Designing a nanobody against a LysR family transcriptional regulator

This site on a LysR family transcriptional regulator from Bacillales poses a problem of mixed chemistry. Glutamates and arginines lie among aromatic and aliphatic side chains, spread over helices, strands and a loop. A binder must cover the nonpolar patches while accommodating charges of both signs.

Target sequence: MELRHLESFKVVCEQLHFTKAAELLNIAQPTLSQQIKALEDGIGTPLFDRMGKRIAITEAGHILYEQCIQIFRNLDYAHDAINDLRTMQRGKLVLGVLPCDLDELLTPVMIEFYQEFPNIFSGSIEK

Starting nanobody (VHH): EVQLVESGGGLVQAGGSLRLSCVASGITLENGLMAWYRQPPGNERDWVATIKDDYPTYADSVKGRFTVSRDNAKNTLYLQMNSLEPEDTATYYCWDMRRDIWGQGTLVTVSS

Residues are numbered sequentially along each chain, without an antibody numbering scheme, and every swap is in the binder. All structures and binding effects described here are computed predictions rather than experimental measurements.

1. The variant A59V enlarges a CDR2 residue that only grazes the target's E59. It is predicted to bind much worse than the starting design, which remains the reference. No reliable pose emerges, perhaps because a branched side chain has too little room here.

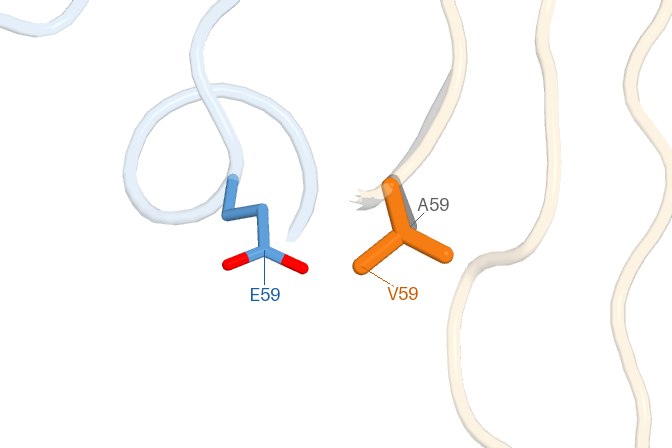
A59V, overlaid on the earlier pose near the target's E59, with the old side chain gray, the new one orange and target residues blue. Each close-up shows one of several predicted models, with close polar atoms joined by dashes; the text counts only contacts that most of the models share.

2. Y55H replaces a CDR2 tyrosine that rests against the target's M51 and R54. The variant scores below the starting design and is dropped. Its placement is uncertain, but a smaller, more polar ring may be a poorer partner for methionine and the hydrocarbon stem of arginine.

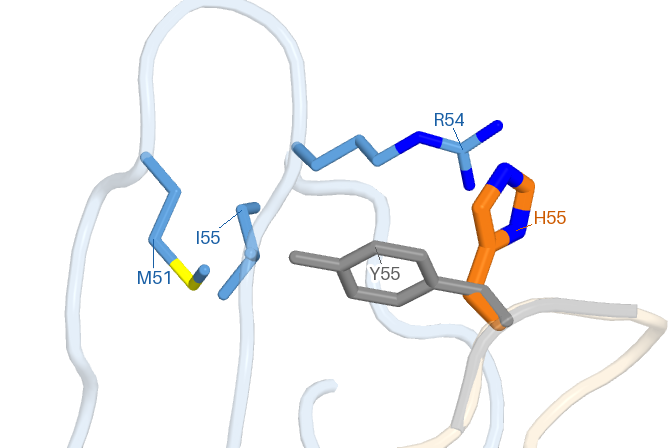
Y55H, overlaid on the earlier pose near the target's M51, R54 and I55.

3. K52N and D100Q each remove a charge. In CDR2, K52 contacts the target's Q15 and L16; in CDR3, D100 touches the target's I69 and forms a salt bridge with its R73. Predicted affinity is higher, and both swaps are carried forward. N52 retains L16 and Q100 retains I69, but the salt bridge disappears. The binder's W95 also loses contact with the target's E66, while the binder's D60 approaches the like-charged target E59. These contacts do not explain the gain, and neither swap can be credited alone.

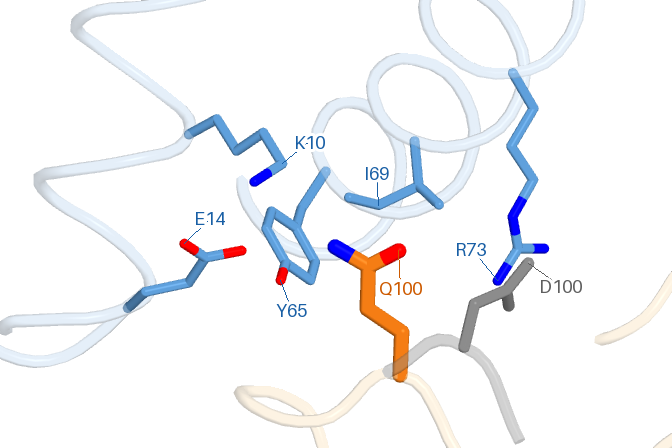
D100Q with the target's K10, E14, Y65, I69 and R73.

4. T28S removes a methyl group from a CDR1 residue with no consistent target contact. The swap is predicted to be tolerated, with essentially no change, and is not adopted. Serine likewise finds no steady partner.

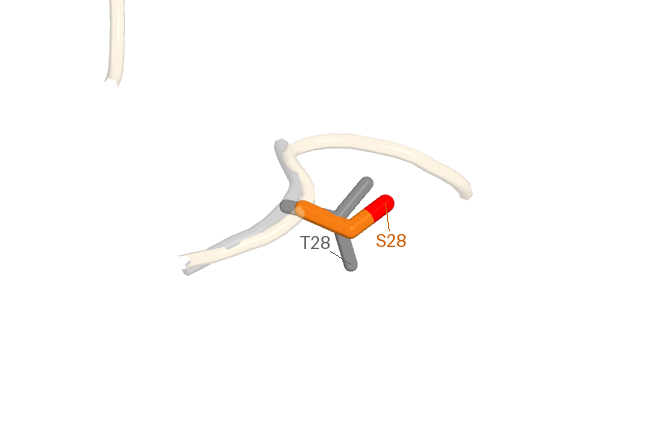
T28S, with no target residue near enough to be drawn.

5. T50R is paired with Y55F in CDR2. T50 packs against and hydrogen-bonds to the target's H62, while Y55 lies on the target's M51 and R54. The predicted effect is strongly negative, and both are discarded. The complex has no dependable pose. Arginine might overcrowd the space beside H62, although loss of the tyrosine hydroxyl could also contribute.

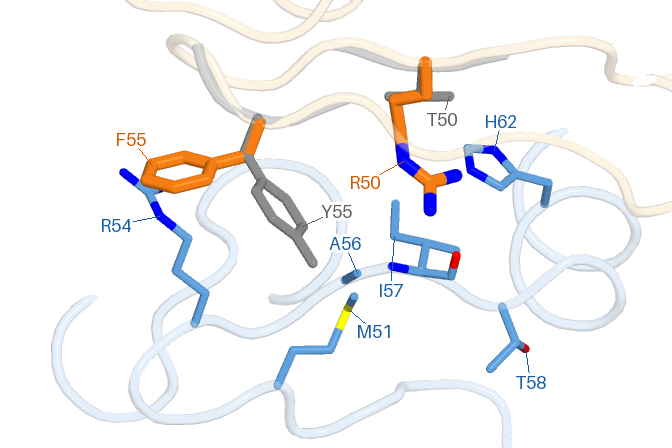
T50R and Y55F, overlaid on the earlier pose near the target's M51, R54, A56, I57, T58 and H62.

6. L33M alters a CDR1 leucine that lightly brushes the target's C13, E14 and L16. The variant is predicted to bind worse, so leucine stays. Methionine packs more fully against E14 and L16, showing that added contact need not help. Its flexible chain may cost more to immobilize.

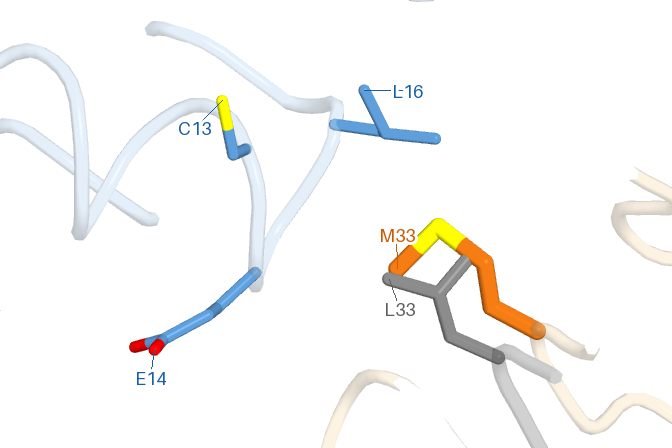
L33M with the target's C13, E14 and L16.

7. T28S returns alongside Y55L. T28 has no steady partner, whereas Y55 contacts the target's M51 and R54. The pair is predicted to be advantageous and joins the best design so far. L55 keeps both contacts, and the binder's Q100 gains a hydrogen bond to the target's R73. Since T28S alone was neutral, Y55L probably supplies the gain, perhaps because leucine fits this patch more snugly than a ring.

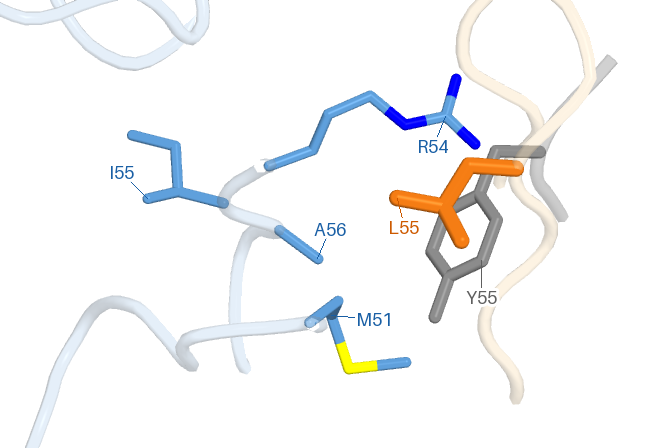
Y55L with the target's M51, R54, I55 and A56.

8. D54E lengthens a CDR2 residue that forms a salt bridge with the target's R54, and L55E replaces the leucine lying on that arginine and the target's M51. Predicted affinity is far lower, and neither swap is kept. The binder's E54 preserves the bridge and adds packing, and its E55 makes a backbone hydrogen bond to R54. However, packing on M51 is lost, as is contact between the binder's N52 and the target's L16. Trading nonpolar contact for charge is a plausible cause, though the swaps are not separated.

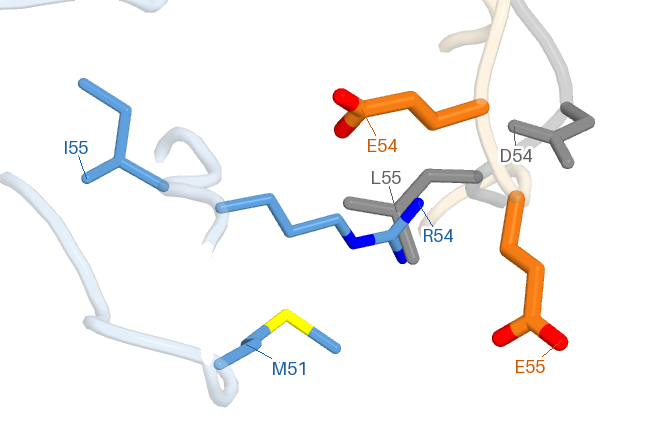
D54E and L55E with the target's M51, R54 and I55.

9. W95K replaces a CDR3 tryptophan that packs against the target's Y65 and E66. The variant scores above the best design so far and takes its place. K95 forms a salt bridge with E66, which also gains a hydrogen bond from the binder's Y37. The binder's Q100 shifts its hydrogen bond from the target's R73 to Y65. The carboxylate of E66 seems better served by these polar partners than by a bulky ring.

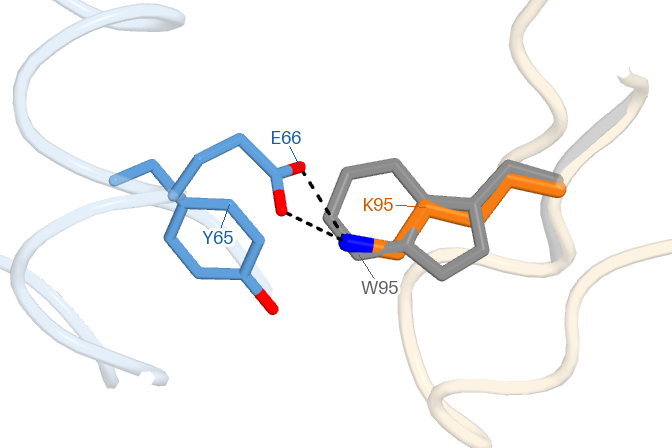
W95K with the target's Y65 and E66.

10. L33P is combined with L55Y. L33 now packs on the target's L16, and L55 on its M51 and R54. The combination is predicted to be severely damaging and is set aside. Those contacts all survive, Y55 also reaches the target's A56, and the binder's Q100 gains a hydrogen bond to the target's E14, so contacts do not account for the result. Restoring tyrosine probably undoes the earlier gain, and proline may strain the backbone.

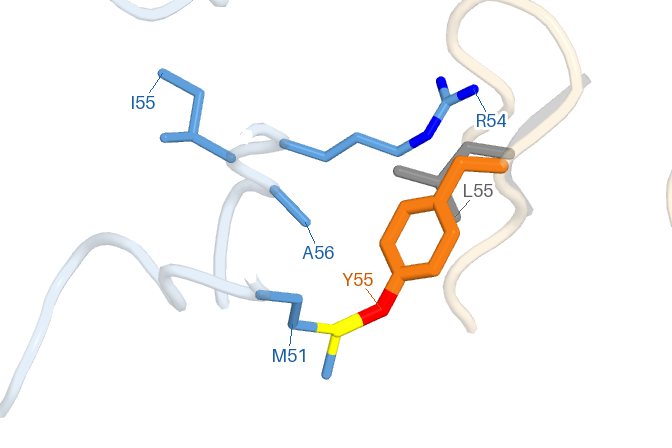
L55Y with the target's M51, R54, I55 and A56.

11. K95D reverses the charge of the residue paired with the target's E66. The predicted effect is negative, and lysine is retained. Aspartate puts two carboxylates close together, and their repulsion, with the lost salt bridge, likely outweighs a new hydrogen bond from the binder's Q100 to the target's E14.

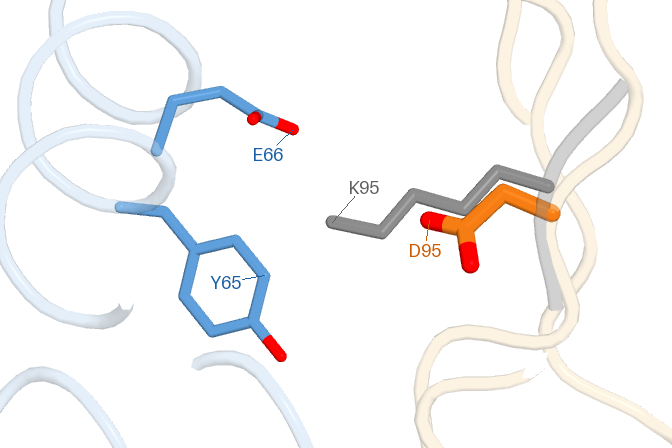
K95D with the target's Y65 and E66.

12. L55V shortens the side chain lying against the target's M51 and R54. Predicted affinity is lower, so leucine remains. Valine still touches R54 but misses M51, and the binder's D54 loses its salt bridge to R54. The position appears to need reach as well as hydrophobicity.

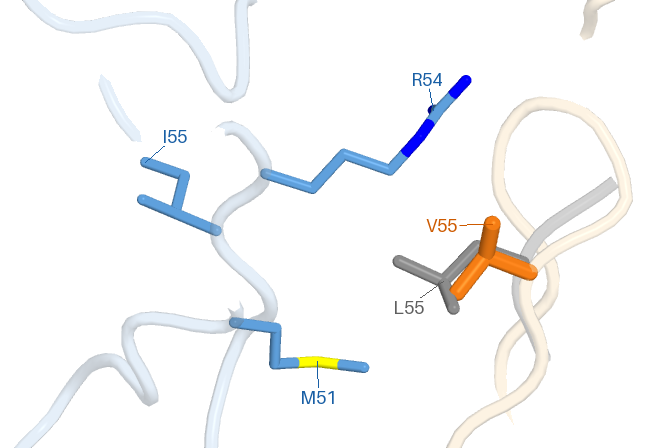
L55V with the target's M51, R54 and I55.

13. N52K and Q100D restore two starting residues. N52 contacts the target's L16, while Q100 hydrogen-bonds to the target's Y65 and packs on its I69. The variant scores far below the best design so far and is dropped. It cannot be docked with confidence. The result agrees with variant 3 in favoring the neutral amides, again without showing which matters more.

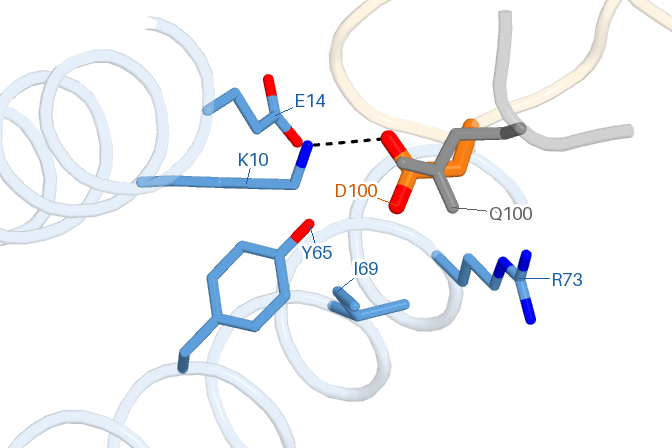
Q100D with the target's K10, E14, Y65, I69 and R73.

14. D53L makes a CDR2 residue nonpolar where it just skims the target's R54. Predicted affinity is about the same, and aspartate stays. Leucine makes equally faint contact, suggesting that this position contributes little directly.

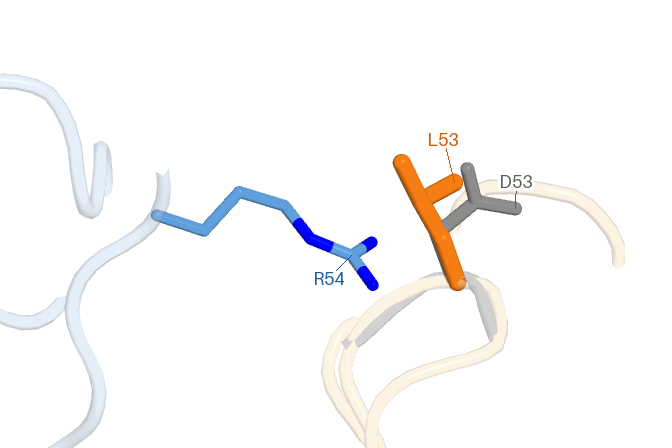
D53L with the target's R54.

15. T57L accompanies K95V. In CDR2, T57 lightly touches the target's M51, A56 and I57, while K95 pairs with the target's E66. The variant is predicted to bind much worse and is not kept. No convincing pose is found. Valine cannot form the salt bridge and leucine may crowd the target's strands, but their separate effects are unknown.

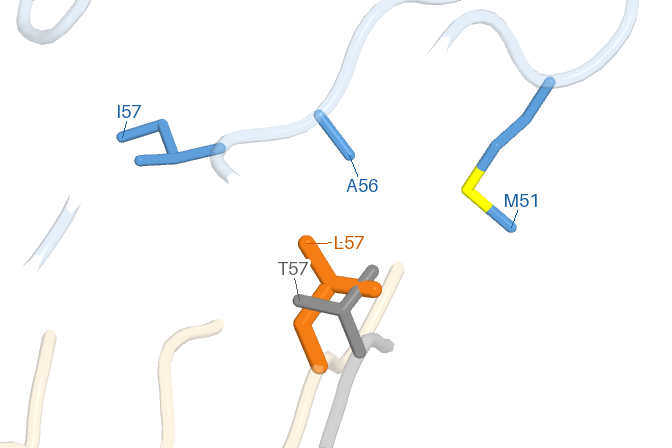
T57L with the target's M51, A56 and I57.

16. D53W and K95R enlarge, respectively, the residue grazing the target's R54 and the one bridging to its E66. The predicted effect is strongly negative, and both are discarded. W53 still hardly meets R54 and R95 keeps the salt bridge, so the contacts offer no explanation. Either bulkier side chain could be responsible.

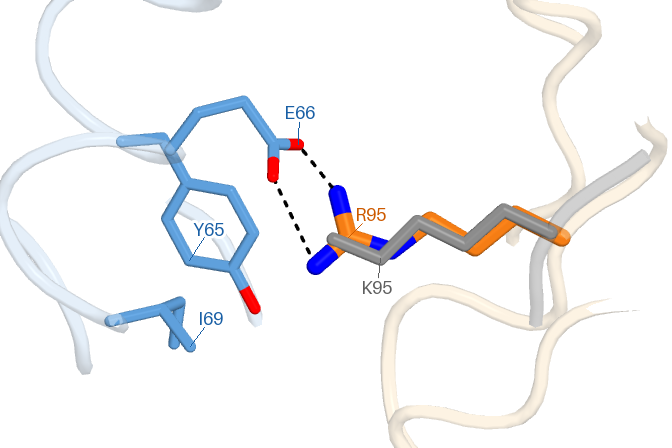
K95R with the target's Y65, E66 and I69.

17. L33F and N52E change two residues that both pack on the target's L16. The pair is predicted to be highly damaging and is not adopted. With no trustworthy pose, the cause is uncertain: phenylalanine may be too large, or glutamate may be poorly solvated beside the target's leucine.

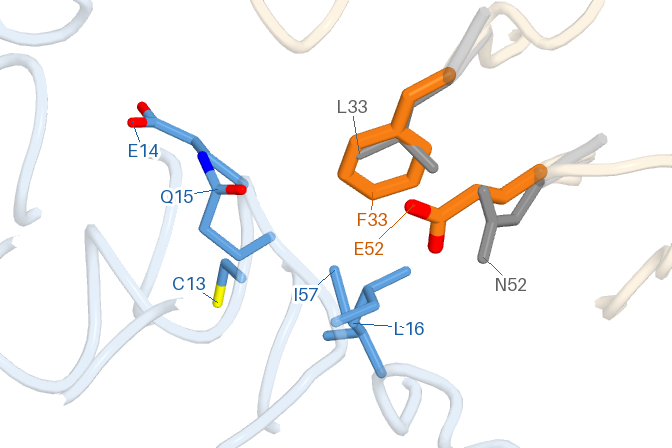
L33F and N52E, overlaid on the earlier pose near the target's C13, E14, Q15, L16 and I57.

The best design overall is variant 9, carrying T28S, K52N, Y55L, W95K and D100Q. It has a confidently modelled interface and is predicted to bind far better than the starting nanobody.

Final sequence: EVQLVESGGGLVQAGGSLRLSCVASGISLENGLMAWYRQPPGNERDWVATINDDLPTYADSVKGRFTVSRDNAKNTLYLQMNSLEPEDTATYYCKDMRRQIWGQGTLVTVSS

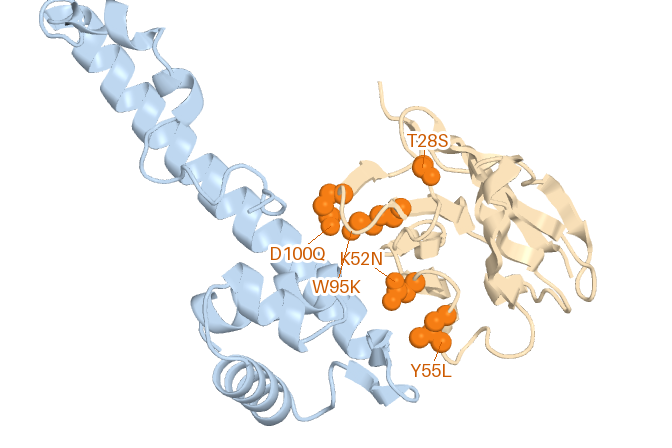
The final complex, with the target pale blue, the binder pale orange and side chains that differ from the start as orange spheres.

For this target, the predictions favor lysine at binder position 95, joined by the binder's Y37 and W102 around the target's E66. They favor leucine at 55, long enough to reach the target's M51, with the binder's D54 bridging to the target's R54. Leucine at 33 and a neutral amide at 52 cover the target's L16, while another amide at 100 meets its Y65 and I69; the two amides are supported only as a pair. The binder's W47, T50 and M97 pack around the target's H62, and the binder's R98 hydrogen-bonds to the backbone of the target's E14, although none of these four was swapped alone.

The predictions disfavor an acid at binder position 95, histidine or valine at 55, methionine at 33 and, especially, valine at 59. Added bulk at 50 or 57 is suspect, but on the evidence of paired swaps only. Positions 28 and 53 tolerate serine and leucine, respectively, without predicted benefit. Overall, the predictions favor a well-placed positive charge at the target's E66 and moderately sized side chains on its nonpolar patches over simply making more contacts.